Side-chain changes in a nanobody against a molybdopterin synthase sulfur carrier subunit

A methionine stands out in the tail of the molybdopterin synthase sulfur carrier subunit from Cerasicoccus, a long, greasy side chain set between two prolines and the final serine and glycines. That tail and a neighboring, largely hydrophobic patch formed the site for a 120-residue nanobody. All structures and effects described here came from computation, and none was measured in an experiment.

Target sequence: MKSVTMLYFAQLSAQAGCAEERWETDVSSLQELFAELKQQHTWTLSLNKVRFARNDAFCAADESFDDGDVLAIMPPMSGG

Starting nanobody: QVQLQESGGGLVQAGGSLRLSCAASGSISSIDIMGWYRQAPGKQRELVAAIFREGHTFYANSVKGRFTISRDNAANTVYLQMNSLKPEDTAVYYCNVVLGIPGRPSGDYWGQGTQVTVSS

Residues are numbered sequentially along each chain, not by an antibody scheme. In the starting model, the nanobody's Ile33, Tyr37, Asn96 and Val98 surrounded that methionine, target Met77, while its Phe52, His56 and Phe58 covered the patch. Both proteins have a Phe58. Each round altered the working design, meaning the best one so far, and was judged against it.

In round 1, F52K lowered predicted affinity. Phe52, in the nanobody's CDR2, had rested against target Phe9 and Met74, whereas the lysine variant could not be placed with confidence. Lysine replaces a flat, nonpolar ring with a flexible chain ending in a charge, probably a poor trade beside these hydrophobic residues.

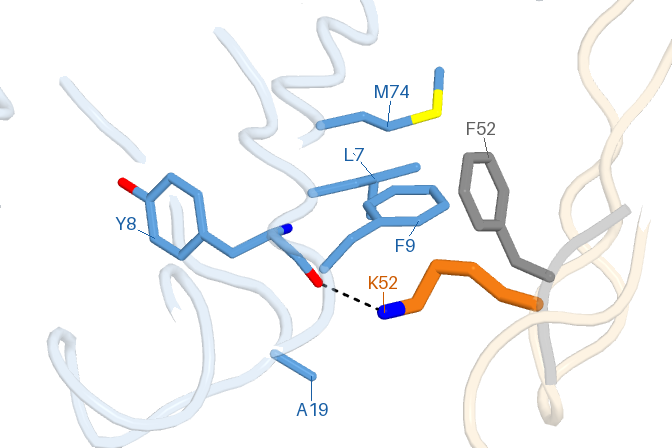
F52K near target Leu7, Phe9 and Met74, with the old side chain in gray, the new one in orange and target residues in blue. Each close-up shows one of several predicted models, with close polar atoms joined by dashes; a bond that most other predictions lack is treated as absent in the text.

Round 2 combined A50K/F58R/N96R, and predicted affinity fell sharply. In CDR2, Ala50 had grazed target Phe58 and Met77, and the nanobody's Phe58 had lain against target Ala53, Asp56, Phe58 and Ala72. Asn96 in CDR3 had touched target Met77. No reliable complex emerged. Long, positive side chains plausibly clashed with this mostly nonpolar surface, though their individual effects could not be separated.

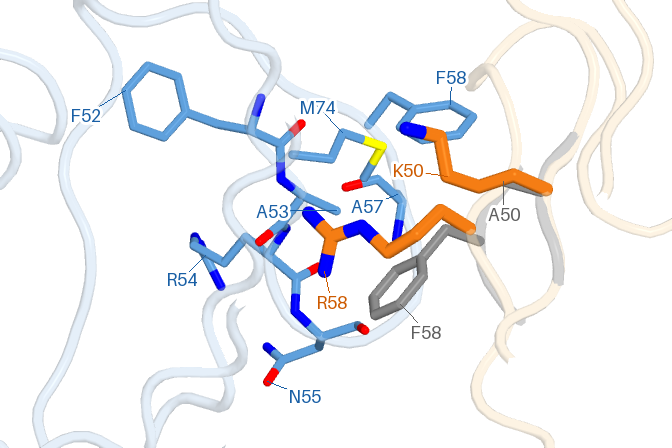
F58R and A50K laid onto the earlier pose, near target Ala53, Phe58 and Met74.

The round 3 variant, D32E/E54W/F58W, was a poorer predicted binder. Asp32 in CDR1 and Glu54 in CDR2 had only brushed target Ala10 and Phe9, respectively, while the nanobody's Phe58 sat in the middle of the patch. Tryptophan may have been too bulky there, but the new pose was uncertain and the other substitutions could have contributed.

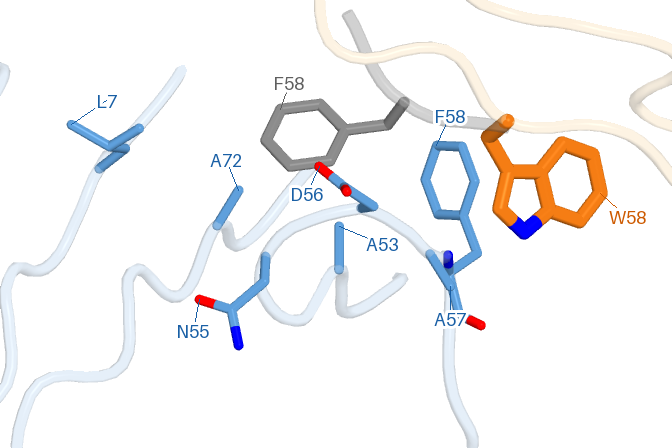
F58W near target Ala53, Asp56, Phe58 and Ala72.

With N96E in round 4, predicted affinity was lower. The neutral Asn96 had bordered target Met77, and the variant gave no dependable pose. Glutamate is longer and charged, and a methionine offers little to compensate a carboxylate for the water it would lose.

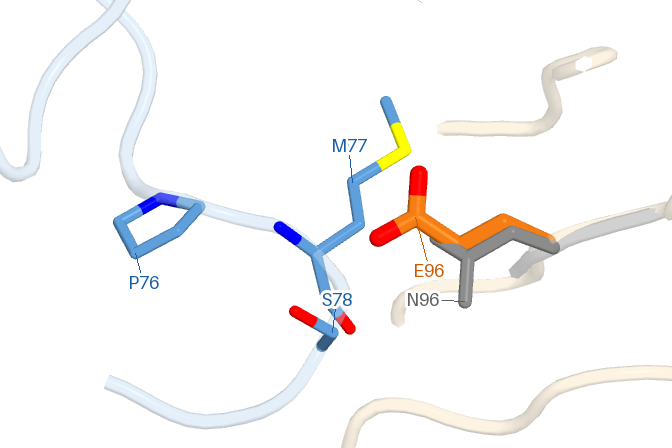
N96E laid onto the earlier pose, beside target Pro76, Met77 and Ser78.

Round 5 tested D32R/R53G/D108V, which scored below the working design. Asp32 had been marginal, and Arg53 in CDR2 had no lasting contact. Asp108 in CDR3, however, had touched target Ser78 and hydrogen-bonded to the backbone of Gly79. A valine side chain cannot make that bond, which is one possible cause, although no trustworthy pose was available to check it.

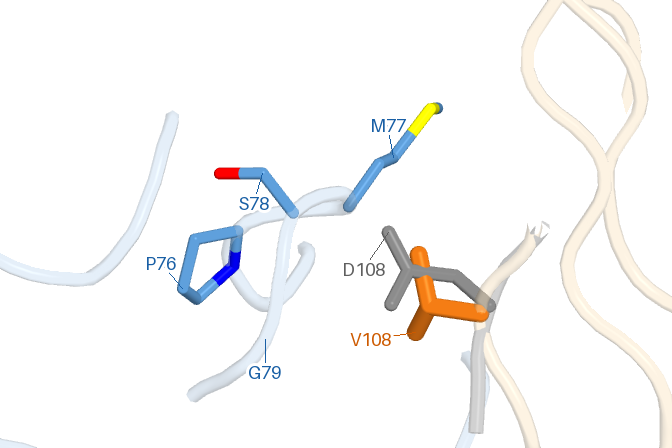
D108V laid onto the earlier pose, beside target Met77, Ser78 and Gly79.

In round 6, F52W/E54M/F58E was predicted to bind much more weakly. Besides changing the peripheral Glu54, it replaced both CDR2 phenylalanines that covered the patch, and the pose became uncertain. Glutamate at position 58 would remove a ring and bring negative charge near target Asp56, while tryptophan at 52 might crowd target Phe9 and Met74.

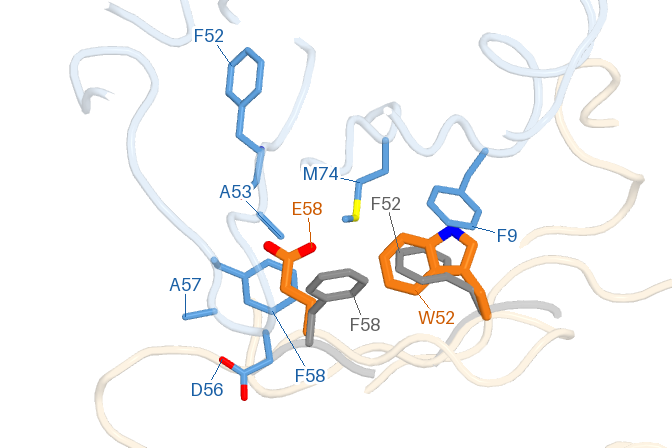
F58E and F52W laid onto the earlier pose, near target Phe9, Asp56, Phe58 and Met74.

Predicted affinity dropped steeply with F52W/F58H/Y59K in round 7. The same two phenylalanines changed, along with CDR2's Tyr59, whose backbone had hydrogen-bonded to the backbone of target Asp56 and Phe58. Lysine could in principle keep such bonds, but no convincing complex was found. The smaller, more polar histidine may have covered the patch poorly, though no single substitution could be blamed.

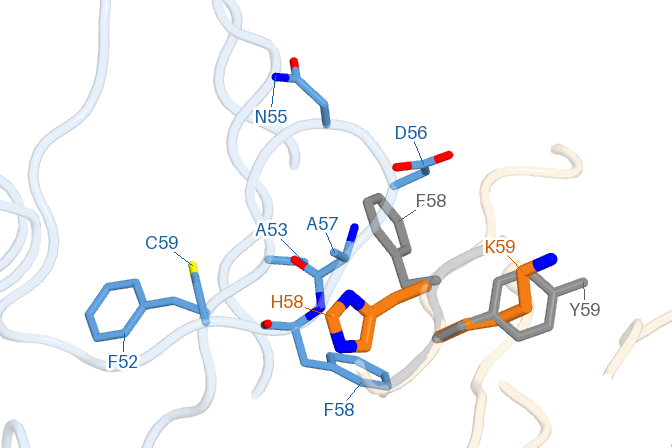
F58H and Y59K laid onto the earlier pose, near target Ala53, Asp56 and Phe58.

Round 8 made F52I alone, and predicted affinity fell. The ring that had met target Phe9 and Met74 gave way to a branched aliphatic chain, leaving no well-defined pose. Since both lysine and isoleucine fared worse, position 52 seemed to need an aromatic ring's shape and reach as well as nonpolar character.

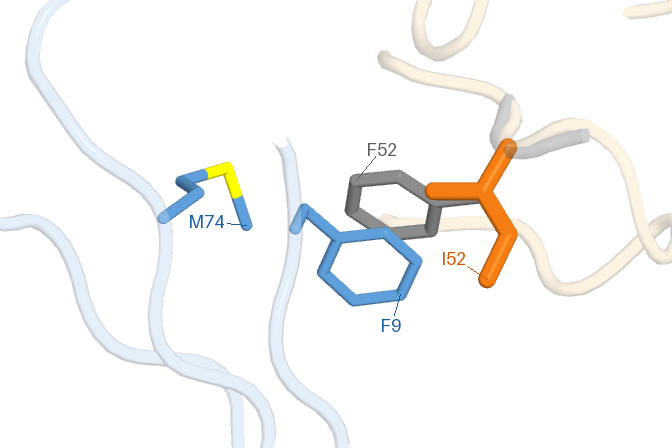
F52I laid onto the earlier pose, beside target Phe9 and Met74.

In round 9, A50I/V98L raised predicted affinity and became the working design. Where Ala50 had scarcely reached target Phe58 and Met77, Ile50 packed against both. In CDR3, Leu98 did not keep valine's contact with Met77, and Asp108 lost its bond to target Gly79. Filling a hydrophobic gap at position 50 is the likelier explanation, but neither substitution was tested alone.

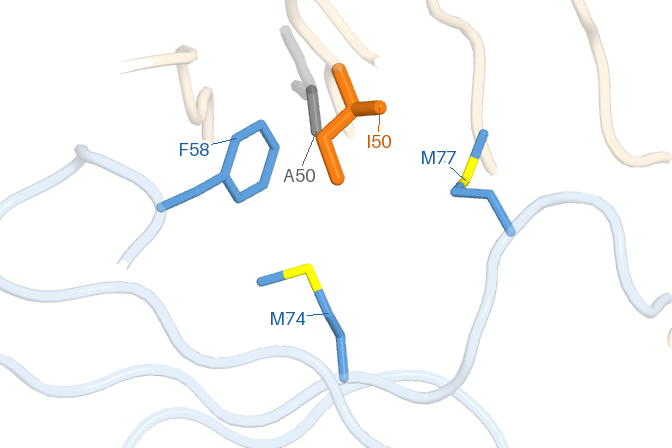
A50I beside target Phe58, Met74 and Met77.

G107E, in round 10, gave a poorer predicted binder. Neither glycine nor glutamate at this CDR3 position held a steady contact with the target, so contacts did not explain the decline. Losing glycine's flexibility may have affected the loop.

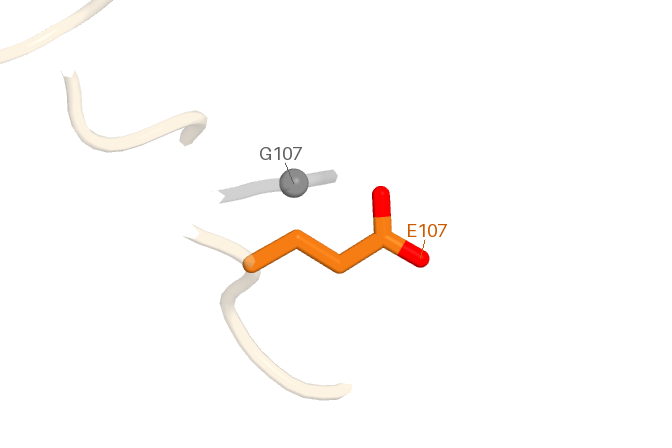
G107E with the old binder laid onto the new pose, and no target residue close enough to be drawn.

Round 11 tried D32E by itself, and predicted affinity rose. The substitution kept the negative charge in CDR1 and lengthened the side chain by one carbon. Neither residue engaged the target consistently, leaving the gain unexplained. Glu32 was carried forward.

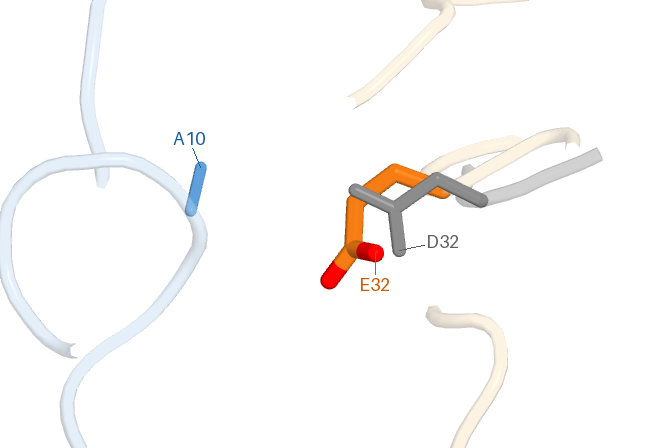
D32E near target Ala10.

In round 12, I33A scored above the working design and was kept. Ile33 in CDR1 had pressed against target Met77, which alanine only skimmed. In exchange, framework Tyr37 regained contact with Met77 and Leu98 settled against target Pro75 and Met77, although Asp108 let go of target Ser78. The smaller side chain may have made room for the methionine to nestle among other residues.

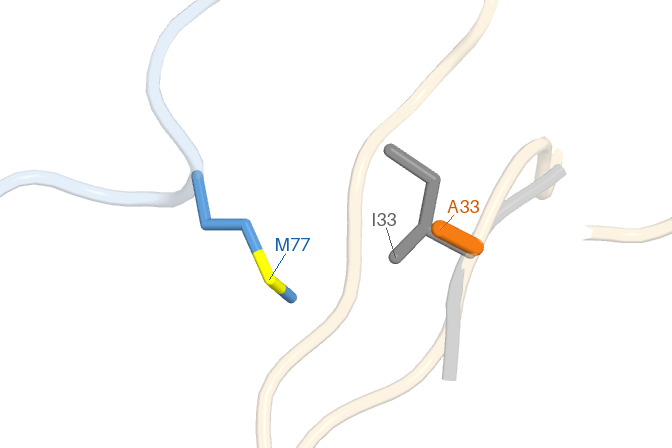
I33A beside target Met77.

Round 13 paired F52Y/G107E, and predicted affinity was lower. Tyr52 kept phenylalanine's contacts with target Phe9 and Met74, Glu107 made no steady contact, and Leu98 slipped off target Pro75. Because G107E had already been unfavorable alone, this result did not establish that tyrosine was harmful.

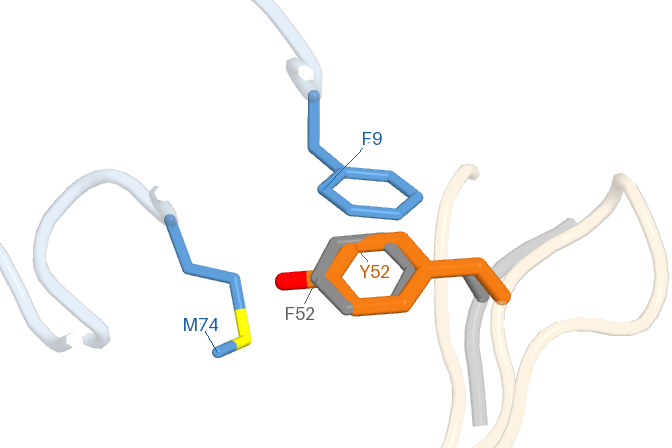
F52Y beside target Phe9 and Met74.

With L98D in round 14, predicted affinity fell a long way. Leu98 had lain against target Pro75 and Met77. Asp98 instead touched target Phe9 and hydrogen-bonded to Ser13 and the backbone of Ala10. In this arrangement, the new polar contacts apparently did not repay the loss of packing on the tail.

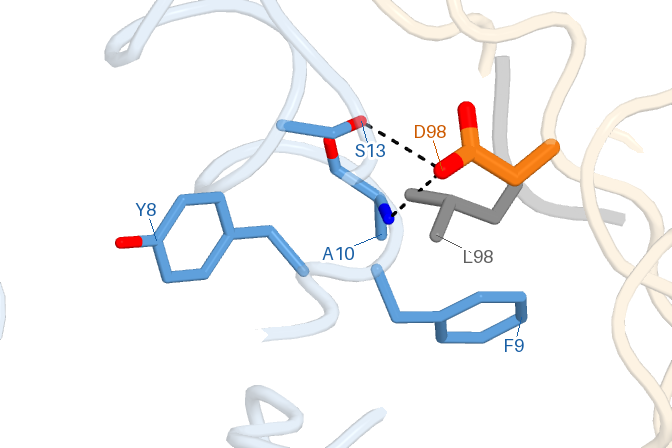
L98D with the old binder laid onto the new pose, near target Phe9, Ala10 and Ser13.

Round 15 brought F52Y/L98D/G107E together, and the variant was predicted to bind more tightly, becoming the working design. Tyr52 still met target Phe9 and Met74, and Glu107 still had no steady partner. This time Asp98 stayed against target Met77 and hydrogen-bonded to both the side chain and backbone of Ser78. The backbones of nanobody Leu99 and Ile101 also bonded to Ser78, and Leu99 touched target Gly79.

All three substitutions had appeared in losing variants, so the gain belonged to the combination. It seems to have let CDR3 lie along the tail, where serine and glycine offer little to pack against but leave hydrogen-bonding groups exposed. How Tyr52 or Glu107 helped was not evident from their contacts.

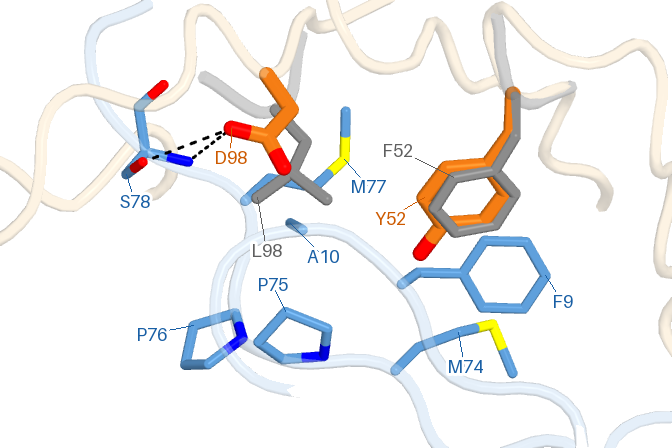
L98D and F52Y near target Phe9, Met74, Met77 and Ser78.

In round 16, I50F was a much poorer predicted binder. Ile50 had bridged target Phe58 and Met77, but phenylalanine retained only Met77. Ser106 in CDR3 also lost its hydrogen bonds to the backbone of target Ser78 and Gly80, and its packing on Gly80. The rigid ring was probably too large for the gap and disturbed the tail's seating.

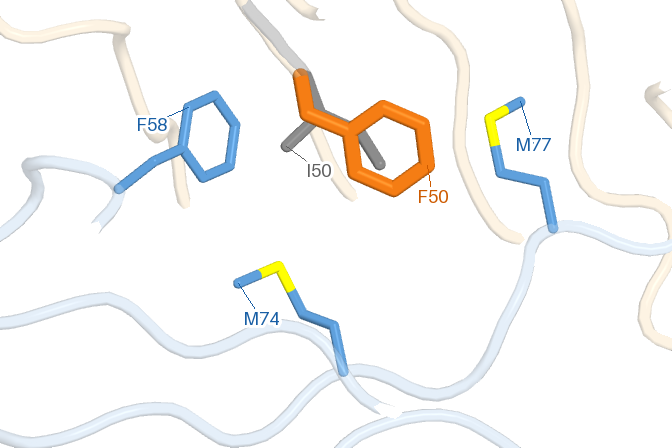
I50F beside target Phe58, Met74 and Met77.

Round 17 tested F58W on its own, and predicted affinity plunged. The nanobody's Phe58 by now touched target Phe9 and Met74 as well as Ala53, Asp56, Phe58 and Ala72. With tryptophan, the complex could no longer be modeled confidently. This suggested a closely fitted site with little room for a larger ring system.

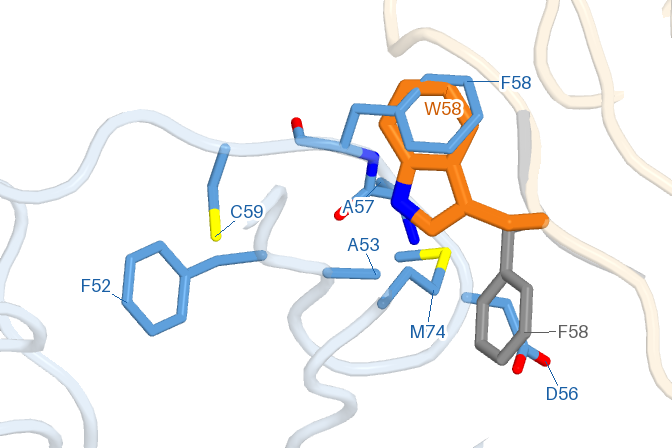
F58W laid onto the earlier pose, near target Ala53, Asp56, Phe58 and Met74.

In round 18, Y59S/D98E scored far below the working design. Ser59 preserved the backbone bonds to target Asp56 and Phe58. Glu98 still touched target Met77 but lost aspartate's bonds to Ser78, and the contacts of Leu99 and Ile101 with Ser78 and Gly79 went too. Asp108 gained packing on target Met77 and Ser78. The extra carbon at position 98 probably upset the hydrogen-bond geometry, although removing the Tyr59 ring may also have mattered.

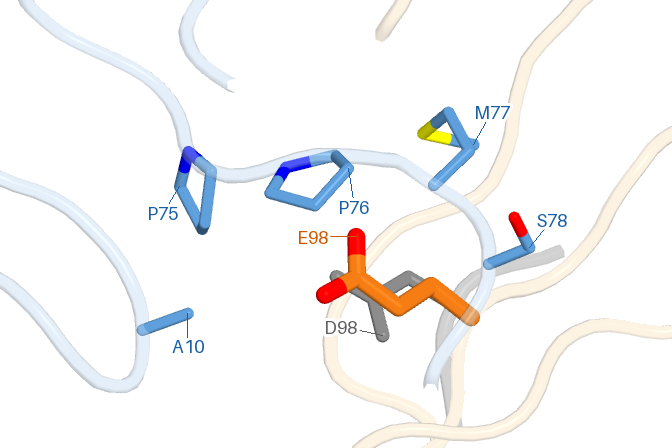
D98E near target Pro76, Met77 and Ser78.

The best design overall was the one from round 15. It carried D32E/I33A/A50I/F52Y/V98D/G107E relative to the start, had a confidently modeled interface, and was predicted to bind far more tightly than the starting nanobody.

Final nanobody: QVQLQESGGGLVQAGGSLRLSCAASGSISSIEAMGWYRQAPGKQRELVAIIYREGHTFYANSVKGRFTISRDNAANTVYLQMNSLKPEDTAVYYCNVDLGIPGRPSEDYWGQGTQVTVSS

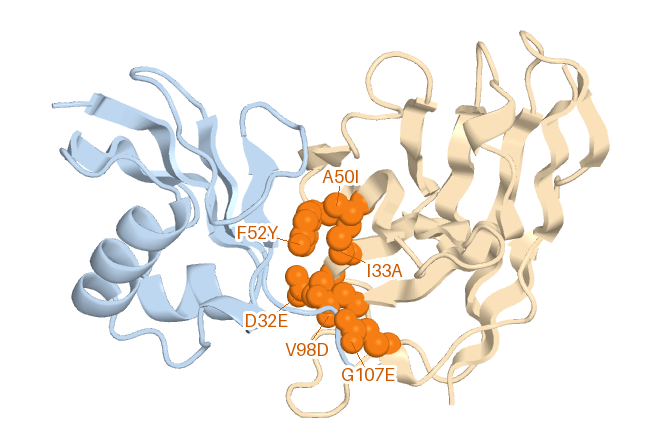
The whole final complex, with the target in pale blue, the nanobody in pale orange and side chains that differ from the start as orange spheres.

On the target's hydrophobic patch, the predictions favored well-fitted rings: phenylalanine at nanobody position 58, and phenylalanine or, in the final combination, tyrosine at 52. His56 and Leu47 flanked them, while the backbone of Tyr59 paired with target Asp56 and Phe58. Around target Met77, they favored a medium-sized aliphatic residue such as isoleucine at 50 and a small one at 33, alongside Tyr37.

Along the target's tail, from Ser78 to Gly80, the predictions favored hydrogen bonding through a short aspartate at nanobody position 98, the backbones of Leu99, Ile101 and Arg104, and Ser106. Aspartate was favored only in company with Tyr52 and Glu107, so these are best kept as a set. The models argued against lysine or isoleucine at 52, glutamate at 96, and oversized rings at 50 or 58. Less directly, they disfavored charge at 50 or 58 and a longer acid at 98.